# Nanobody mutations against a Thorarchaeota 4Fe-4S dicluster protein

The target is a 4Fe-4S dicluster domain-containing protein from a Thorarchaeota archaeon, possibly a single domain of the full protein.

Target sequence: MPKKAKRIIVDTKLCKGCHICISVCPYGVLRKDDEVDNRGFFLPIVYDLEACKVCRLCEMECPDFAICVVE

Starting nanobody (VHH): QVQLAETGGGLVQPGGARTLSCAASESLFNLRKVGWYRQAPGKPRELVAEIRRDGTINYGDSLKGRFTISRDNAANTVNLQMNNLAPEDTALYYCNALLNEEYTLFLYWGQGTQVTVSS

Predicted starting complex, target first:
């Protein structure tokens, strides 16, 4: 059966806006926000959850351990 | 979770006008911004207009002042007034909304409403 993401969680208290997750995602699931948060970071937005194939590259590559994919 | 329902699509004669409405399942005051996008067959999805919580409006570059976005807080809808429609405006029009959830920024999309301008 094809894997489907139920949700992608970005912990906005841990994420520091490096955007590695955006660049490693081959399916365009994540986009950079155009406004800064209260810490001055442009956080990732879950733009197209339905495009996610649960490859978990975003999860594995995050240096702050701020993102996970929930099946 | 936000559900968005677009209405107002259909067939329109060239030069005509149409208003699209986006009804949100959550109060507009909780949404950081609400926008309208469109996608013609074989083309990428493009911004038509968006309105932020503070009332700031941003329009897509290709619209040339023919479209107006507005917010109806009593009806909890975001409306797109389209004037002087041309065949190039034929597209599937999507509403979206950005919500700050506790741990995630989610952009929610509606199912879309088709606007077809006859040639």
């Amino acid at each position: 059966m094809p894997k489907k993401a139920k949700r992608i969680i970005v912990d906005t208290k841990l994420c520091k806006g490096c955007h590695i997750c955006i660049s490693v995602c081959p399916y365009g699931v994540l986009r950079k926000d155009d406004e800064v948060d209260n810490r001055g970071f442009f956080l990732p937005i879950v733009y197209d959850l339905e495009a996610c194939k649960v490859c978990r590259l975003c999860e594995m590559e995050c240096p702050d351990f701020a993102i996970c994919v929930v099946e | 979770q936000v559900q968005l329902a677009e209405t107002g699509g259909g067939l329109v004669q060239p030069g005509g006008a149409r208003t699209l409405s986006c009804a949100a399942s959550e109060s507009l005051f909780n949404l950081r911004k609400v926008g309208w996008y469109r996608q013609a067959p074989g083309k990428p999805r493009e911004l038509v207009a968006e309105i932020r919580r503070d009332g700031t409006i941003n329009y897509g570059d290709s619209l040339k002042g023919r479209f107006t976005i507005s917010r109806d807080n009593a009806a909890n809808t975001v409306n797109l007034q389209m004037n002087n429609l041309a065949p190039e405006d034929t597209a599937l029009y999507y509403c979206n909304a950005l919500l700050n959830e506790e741990y995630t920024l989610f952009l929610y999309w509606g199912q879309g409403t088709q606007v077809t301008v006859s040639s």

The site on the target includes a strand from K6 to V10, a second strand bearing I45 and V46, the adjoining Y47, D48 and L49, and an acidic loop made of D33, D34 and E35. In the starting design, the binder's CDR3 lies against the strands, while basic residues from CDR1 and CDR2 face the acidic loop. Numbering is sequential along each chain and follows no antibody scheme.

All structures and outcomes here are a model's predictions, not measurements. Each mutant is built from, and compared with, the best design up to that point, called the parent sequence. Mutations are always in the binder.

## L98S

L98S ranks worse than the parent sequence. In CDR3, the binder's L98 packs against target I45, and with serine in its place the model cannot position the nanobody with confidence. A small polar side chain probably leaves too little hydrophobic surface to meet the isoleucine.

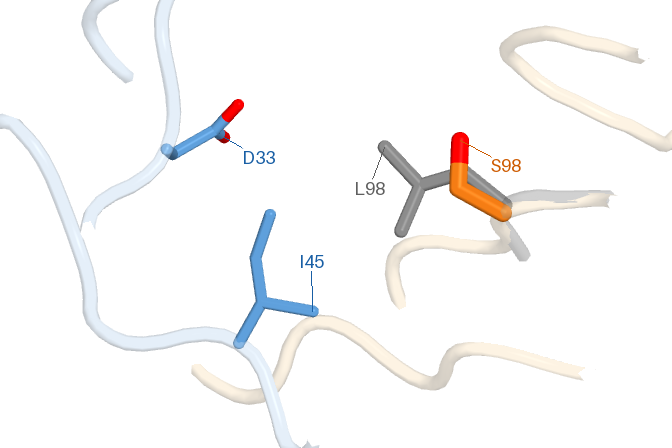
L98S laid onto the parent's pose near target D33 and I45, with the old side chain in gray, the new one in orange and target residues in blue. The close-ups each come from a single predicted structure, whose polar contacts are dashed; the text goes by what most predictions agree on, which may be fewer bonds.

## L98F

L98F is also less likely to bind, by the model. Phenylalanine keeps the position facing target I45 hydrophobic, yet no reliable pose emerges. Taken with the serine mutant, this suggests that size and shape matter here, and a broad, rigid ring may not fit where leucine does.

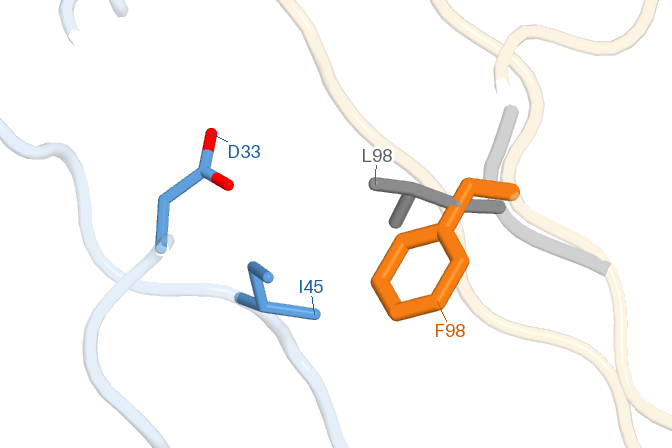
L98F laid onto the parent's pose, with target D33 and I45.

## F106W

With F106W, the design ranks worse. The binder's F106, in CDR3, rests against target R7 and V46, whereas the tryptophan mutant has no dependable placement. The fused rings may be too bulky for the space between those residues.

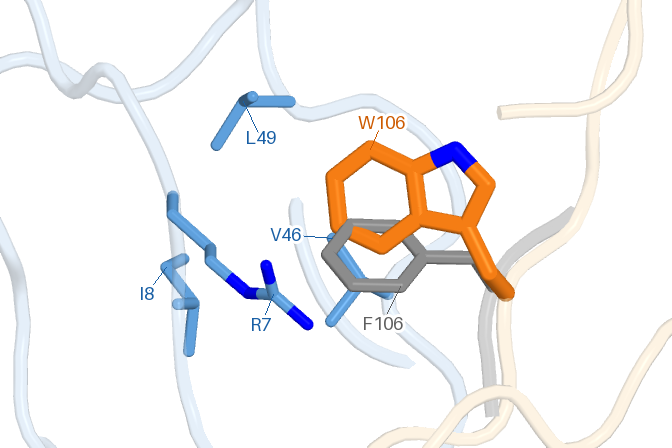
F106W, with target R7, I8, V46 and L49.

## R32K/E102L

The model rates R32K/E102L less likely to bind. In the parent sequence, R32 of CDR1 forms salt bridges with target D33, D34 and E35 and packs on E35, while E102 of CDR3 only grazes target T12. Lysine keeps the charge but lacks arginine's broad hydrogen-bonding tip. The mutant's pose is uncertain, and either change could be responsible.

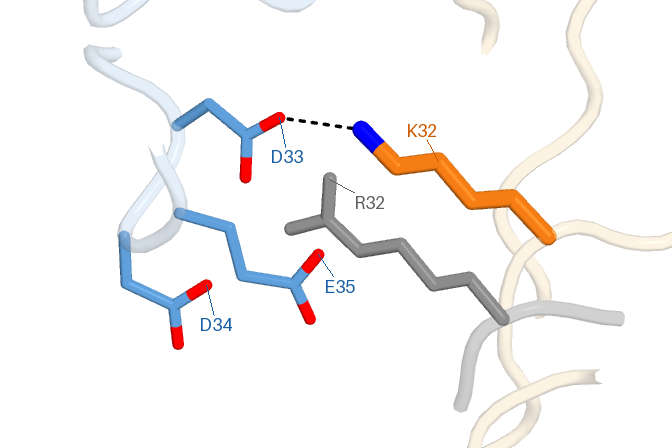
R32K, with target D33, D34 and E35.

## R32V/E101D/L105S

R32V/E101D/L105S ranks worse. Valine removes a charge facing the target's acidic loop, and aspartate shortens the CDR3 side chain that forms a salt bridge with target R7. Serine replaces L105, which packs on target D33 and I45 and shares a backbone hydrogen bond with V46. The model settles on no clear complex, and the three effects cannot be separated.

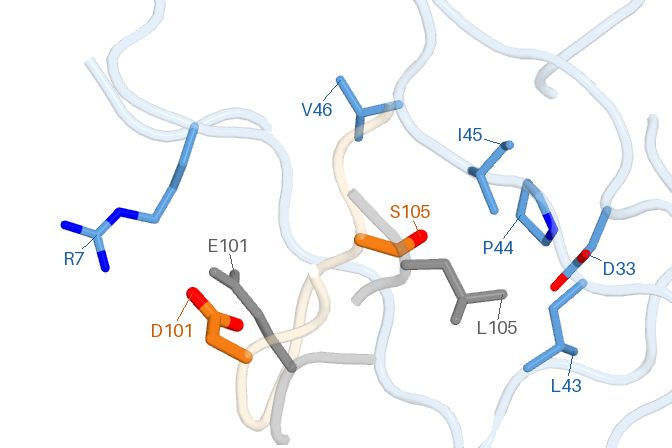
L105S and E101D, with target R7, D33, L43, P44, I45 and V46.

## K33R/L98Q/L107V

K33R/L98Q/L107V is less likely to bind, by the model, which cannot dock it convincingly. In the parent sequence, K33 of CDR1 pairs with target D34, and L107 of CDR3 packs on target Y47 while its backbone bonds to that of V46. Placing polar glutamine against target I45 is a plausible cause, given L98S, but the other two mutations may contribute.

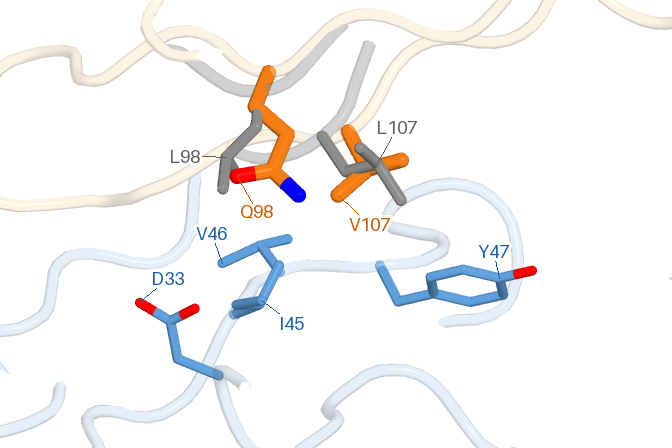
L107V and L98Q, with target D33, I45, V46 and Y47.

## F106Y

F106Y ranks about level with the parent sequence and is not carried forward. Tyrosine keeps the packing on target R7 and V46 and adds a hydrogen bond to the backbone of target I8. That bond brings no evident gain, perhaps because it only repays the cost of taking the hydroxyl out of water.

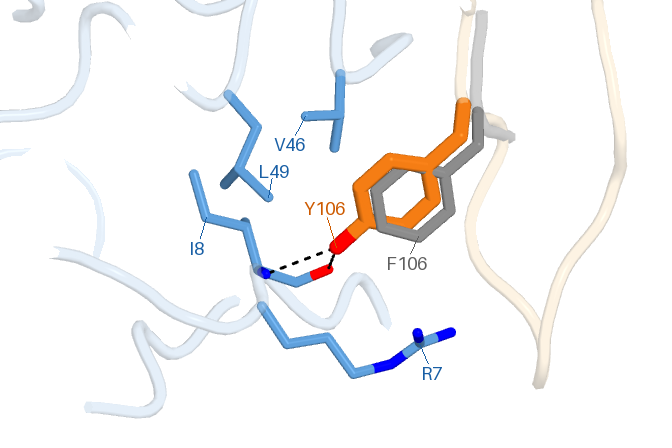
F106Y, with target R7, I8, V46 and L49.

## Y103G/L105A/L107A

Y103G/L105A/L107A ranks better and becomes the parent sequence. All three CDR3 side chains shrink. Y103 had a backbone hydrogen bond with target V10, whereas G103 merely brushes target T12. A105 no longer packs on target D33 but still meets I45, A107 still meets target Y47, and both keep their backbone bonds with target V46. Elsewhere, the binder's R32 stops packing on target E35.

Because contacts are lost, they do not explain the gain, and no single mutation can take the credit. The result does suggest that backbone pairing with target V46 can hold without large side chains at binder positions 105 and 107.

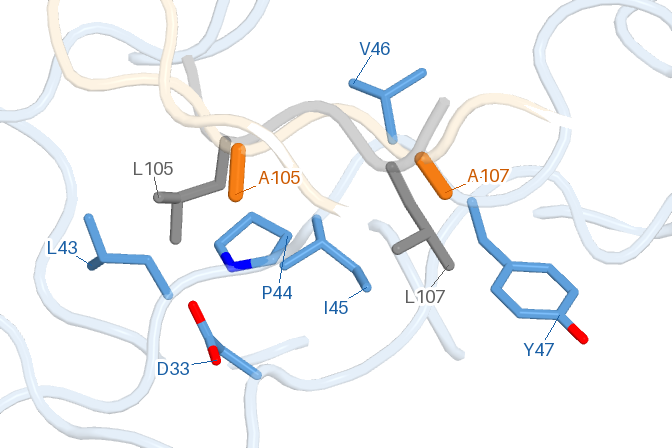
L105A and L107A, with target D33, L43, P44, I45, V46 and Y47.

## R32Y/R52G

By the model, R32Y/R52G is far less likely to bind. The parent's R32 forms salt bridges with target D33 and E35, and R52 of CDR2 does so with target D34 and E35. Without both arginines there is no trustworthy pose, probably because too little positive charge remains opposite the acidic loop.

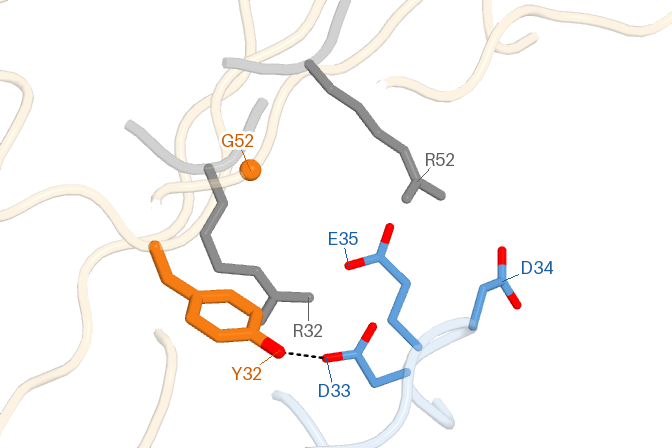
R32Y and R52G, with target D33, D34 and E35.

## R32M/L98I/E101V

R32M/L98I/E101V ranks far worse, and its placement on the target is uncertain. Methionine cannot make the binder's salt bridges to target D33 and E35, nor valine the one to target R7. Isoleucine moves the side-chain branch nearer the backbone at the position facing target I45. Any of these could contribute.

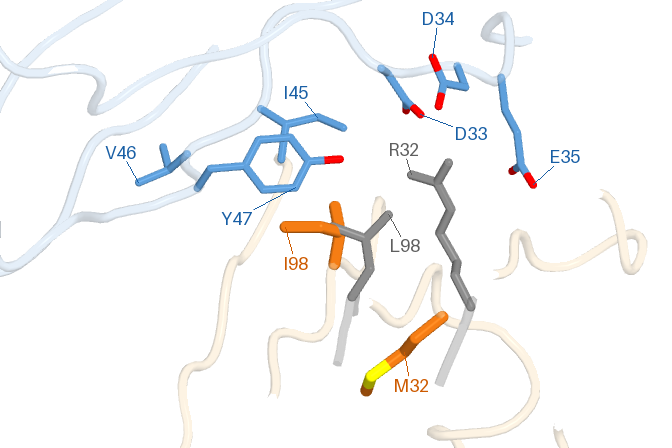
R32M and L98I, with target D33, D34, E35, I45, V46 and Y47.

## L98F/G103K

L98F/G103K ranks far below the parent sequence. The leucine against target I45 again becomes a ring, and the glycine that skims target T12 gains a long, charged side chain. No well-supported complex results. L98F was unfavorable alone in the starting design, so this mutant says little about lysine at 103.

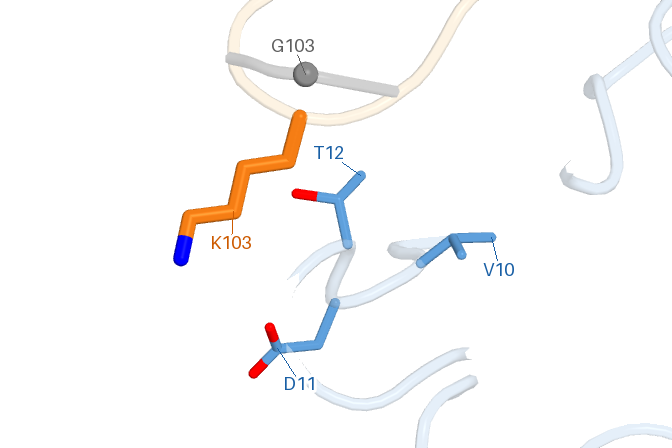
G103K, with target V10, D11 and T12.

## F106R

F106R is far more likely to bind, by the model, and is adopted as the parent sequence. Phenylalanine packed on target R7 and V46, while arginine packs on target V46 and L49. Other contacts shift too. The binder's R32 gains a salt bridge with target D34, E102 gains a backbone hydrogen bond to target R7, and T104 moves its hydrogen bond from the backbone of target V10 to that of P44.

This single mutation accounts for the gain, although R106 forms no salt bridge of its own. Its long, flexible stem may fit along the hydrophobic residues better than the rings do, leaving the charged tip within reach of water.

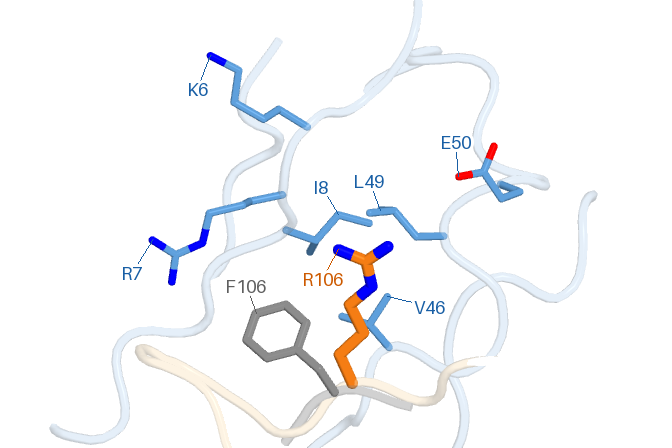
F106R, with target K6, R7, I8, V46, L49 and E50.

## R32N/A105K

R32N/A105K ranks better, and both mutations pass into the parent sequence. N32 makes no lasting contact with the target, giving up the arginine's salt bridges to D33, D34 and E35. K105 keeps the alanine's packing on target I45 and backbone bond with V46, and adds packing on target D33 and salt bridges with D33 and E35. The binder's T104 returns from target P44 to V10, and E102 loses its bond to target R7.

Lysine appears to take over much of the arginine's role from a position within CDR3. That could explain why R32 is dispensable here, when earlier mutants that replaced it ranked worse, though neither mutation is tested alone.

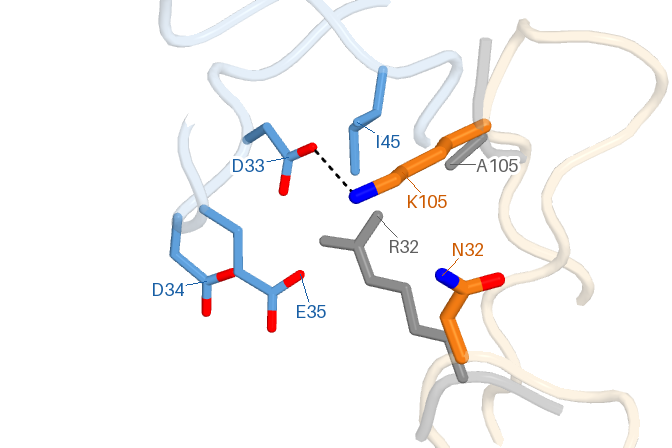
A105K and R32N, with target D33, D34, E35 and I45.

## K105F

The model finds K105F far less likely to bind and gives it no credible pose. Phenylalanine could in principle cover target I45, but it cannot replace the lysine's salt bridges with target D33 and E35. With R32 already gone, that charge is probably hard to spare, and the ring may also crowd the site.

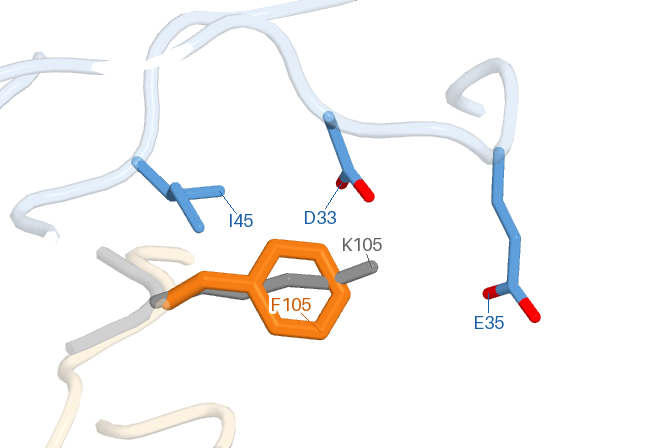
K105F laid onto the parent's pose, with target D33, E35 and I45.

## L98P/A107G

L98P/A107G ranks far worse, with no clear placement on the target. Proline replaces the leucine against target I45 and restricts the CDR3 backbone. Glycine removes the methyl group that meets target Y47 and may loosen the backbone paired with V46. Either could disturb the loop.

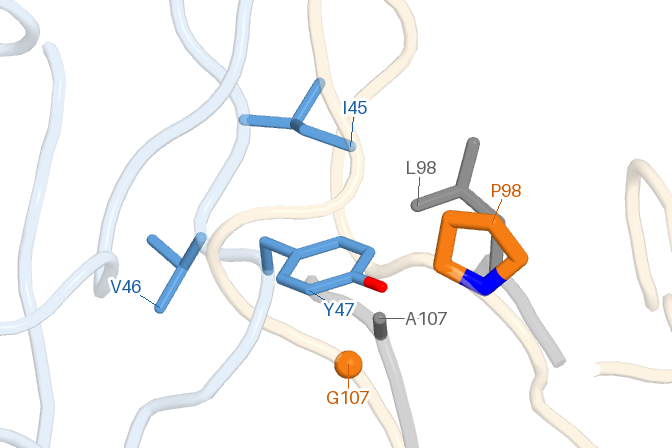
A107G and L98P laid onto the parent's pose, with target I45, V46 and Y47.

## K105A/R106V

For K105A/R106V, binding is far less likely, by the model. A105 retains the packing on target I45 and the backbone bond with V46, but loses all contact with target D33 and E35. V106 touches target V46 and no longer reaches L49. Alanine served at 105 while the binder still had R32, so the lack of both charges may matter, as may the shorter side chain at 106.

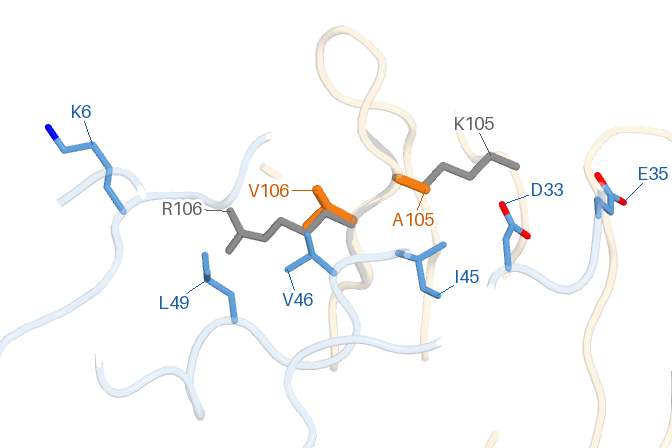
K105A and R106V, with target K6, D33, E35, I45, V46 and L49.

## K33R/K105R

K33R/K105R ranks far worse than the parent sequence. The binder's K33 paired only with target D34, whereas R33 forms salt bridges with target D33, D34 and E35. R105 keeps the lysine's salt bridges, its packing on target I45 and its backbone bond with V46, losing only the packing on target D33. These contacts do not readily explain so large a drop. The two bulky arginine tips might compete for the same carboxylates.

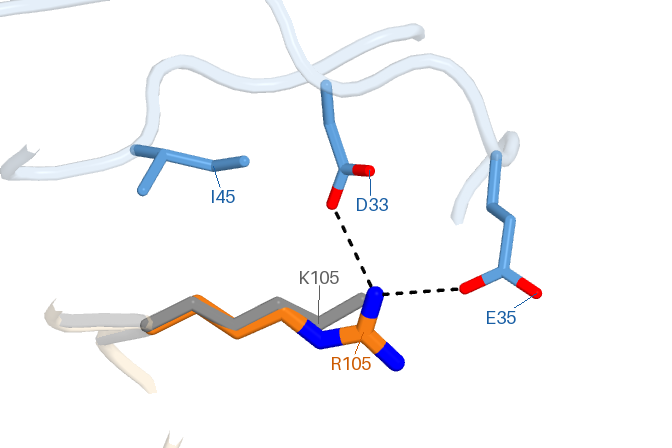
K105R, with target D33, E35 and I45.

## The best design and what the target favors

The best design carries R32N/Y103G/L105K/F106R/L107A relative to the start. It ranks far better than the starting nanobody, and the model is confident in its interface.

Best sequence: QVQLAETGGGLVQPGGARTLSCAASESLFNLNKVGWYRQAPGKPRELVAEIRRDGTINYGDSLKGRFTISRDNAANTVNLQMNNLAPEDTALYYCNALLNEEGTKRAYWGQGTQVTVSS

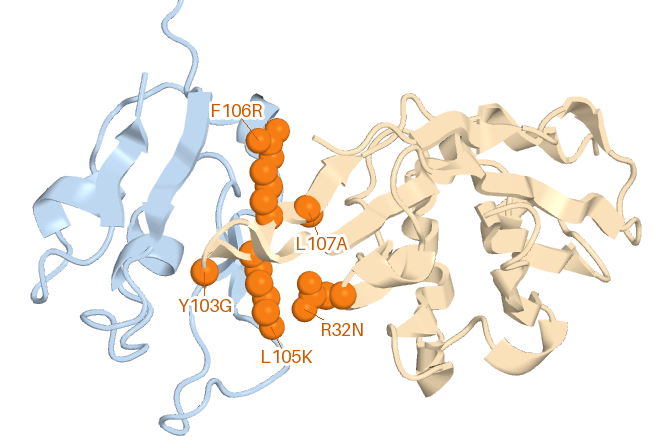
The whole final complex, with the target in pale blue, the binder in pale orange and side chains that differ from the start as orange spheres.

The predictions favor a CDR3 that pairs its backbone with target V46 through binder positions 105 and 107. On either side, the binder's T104 packs on target V10 and bonds to its backbone, and framework W109 does the same with target Y47. Neither is mutated here, so their importance is untested.

Among the side chains tried, the model prefers leucine at binder position 98, against target I45, and arginine at 106, along target V46 and L49. Alanine is enough at 107, and glycine is accommodated at 103. The acidic loop appears to call for well-placed positive charge: lysine at 105 spans target I45, D33 and E35, supported by the binder's K33 and R52. With that lysine present, position 32 can be neutral.

The predictions disfavor serine or phenylalanine at 98, tryptophan at 106, phenylalanine in place of K105, and designs that leave neither 32 nor 105 positively charged. They also disfavor changing both K33 and K105 to arginine, so extra salt bridges alone do not make a design more likely to bind in this model.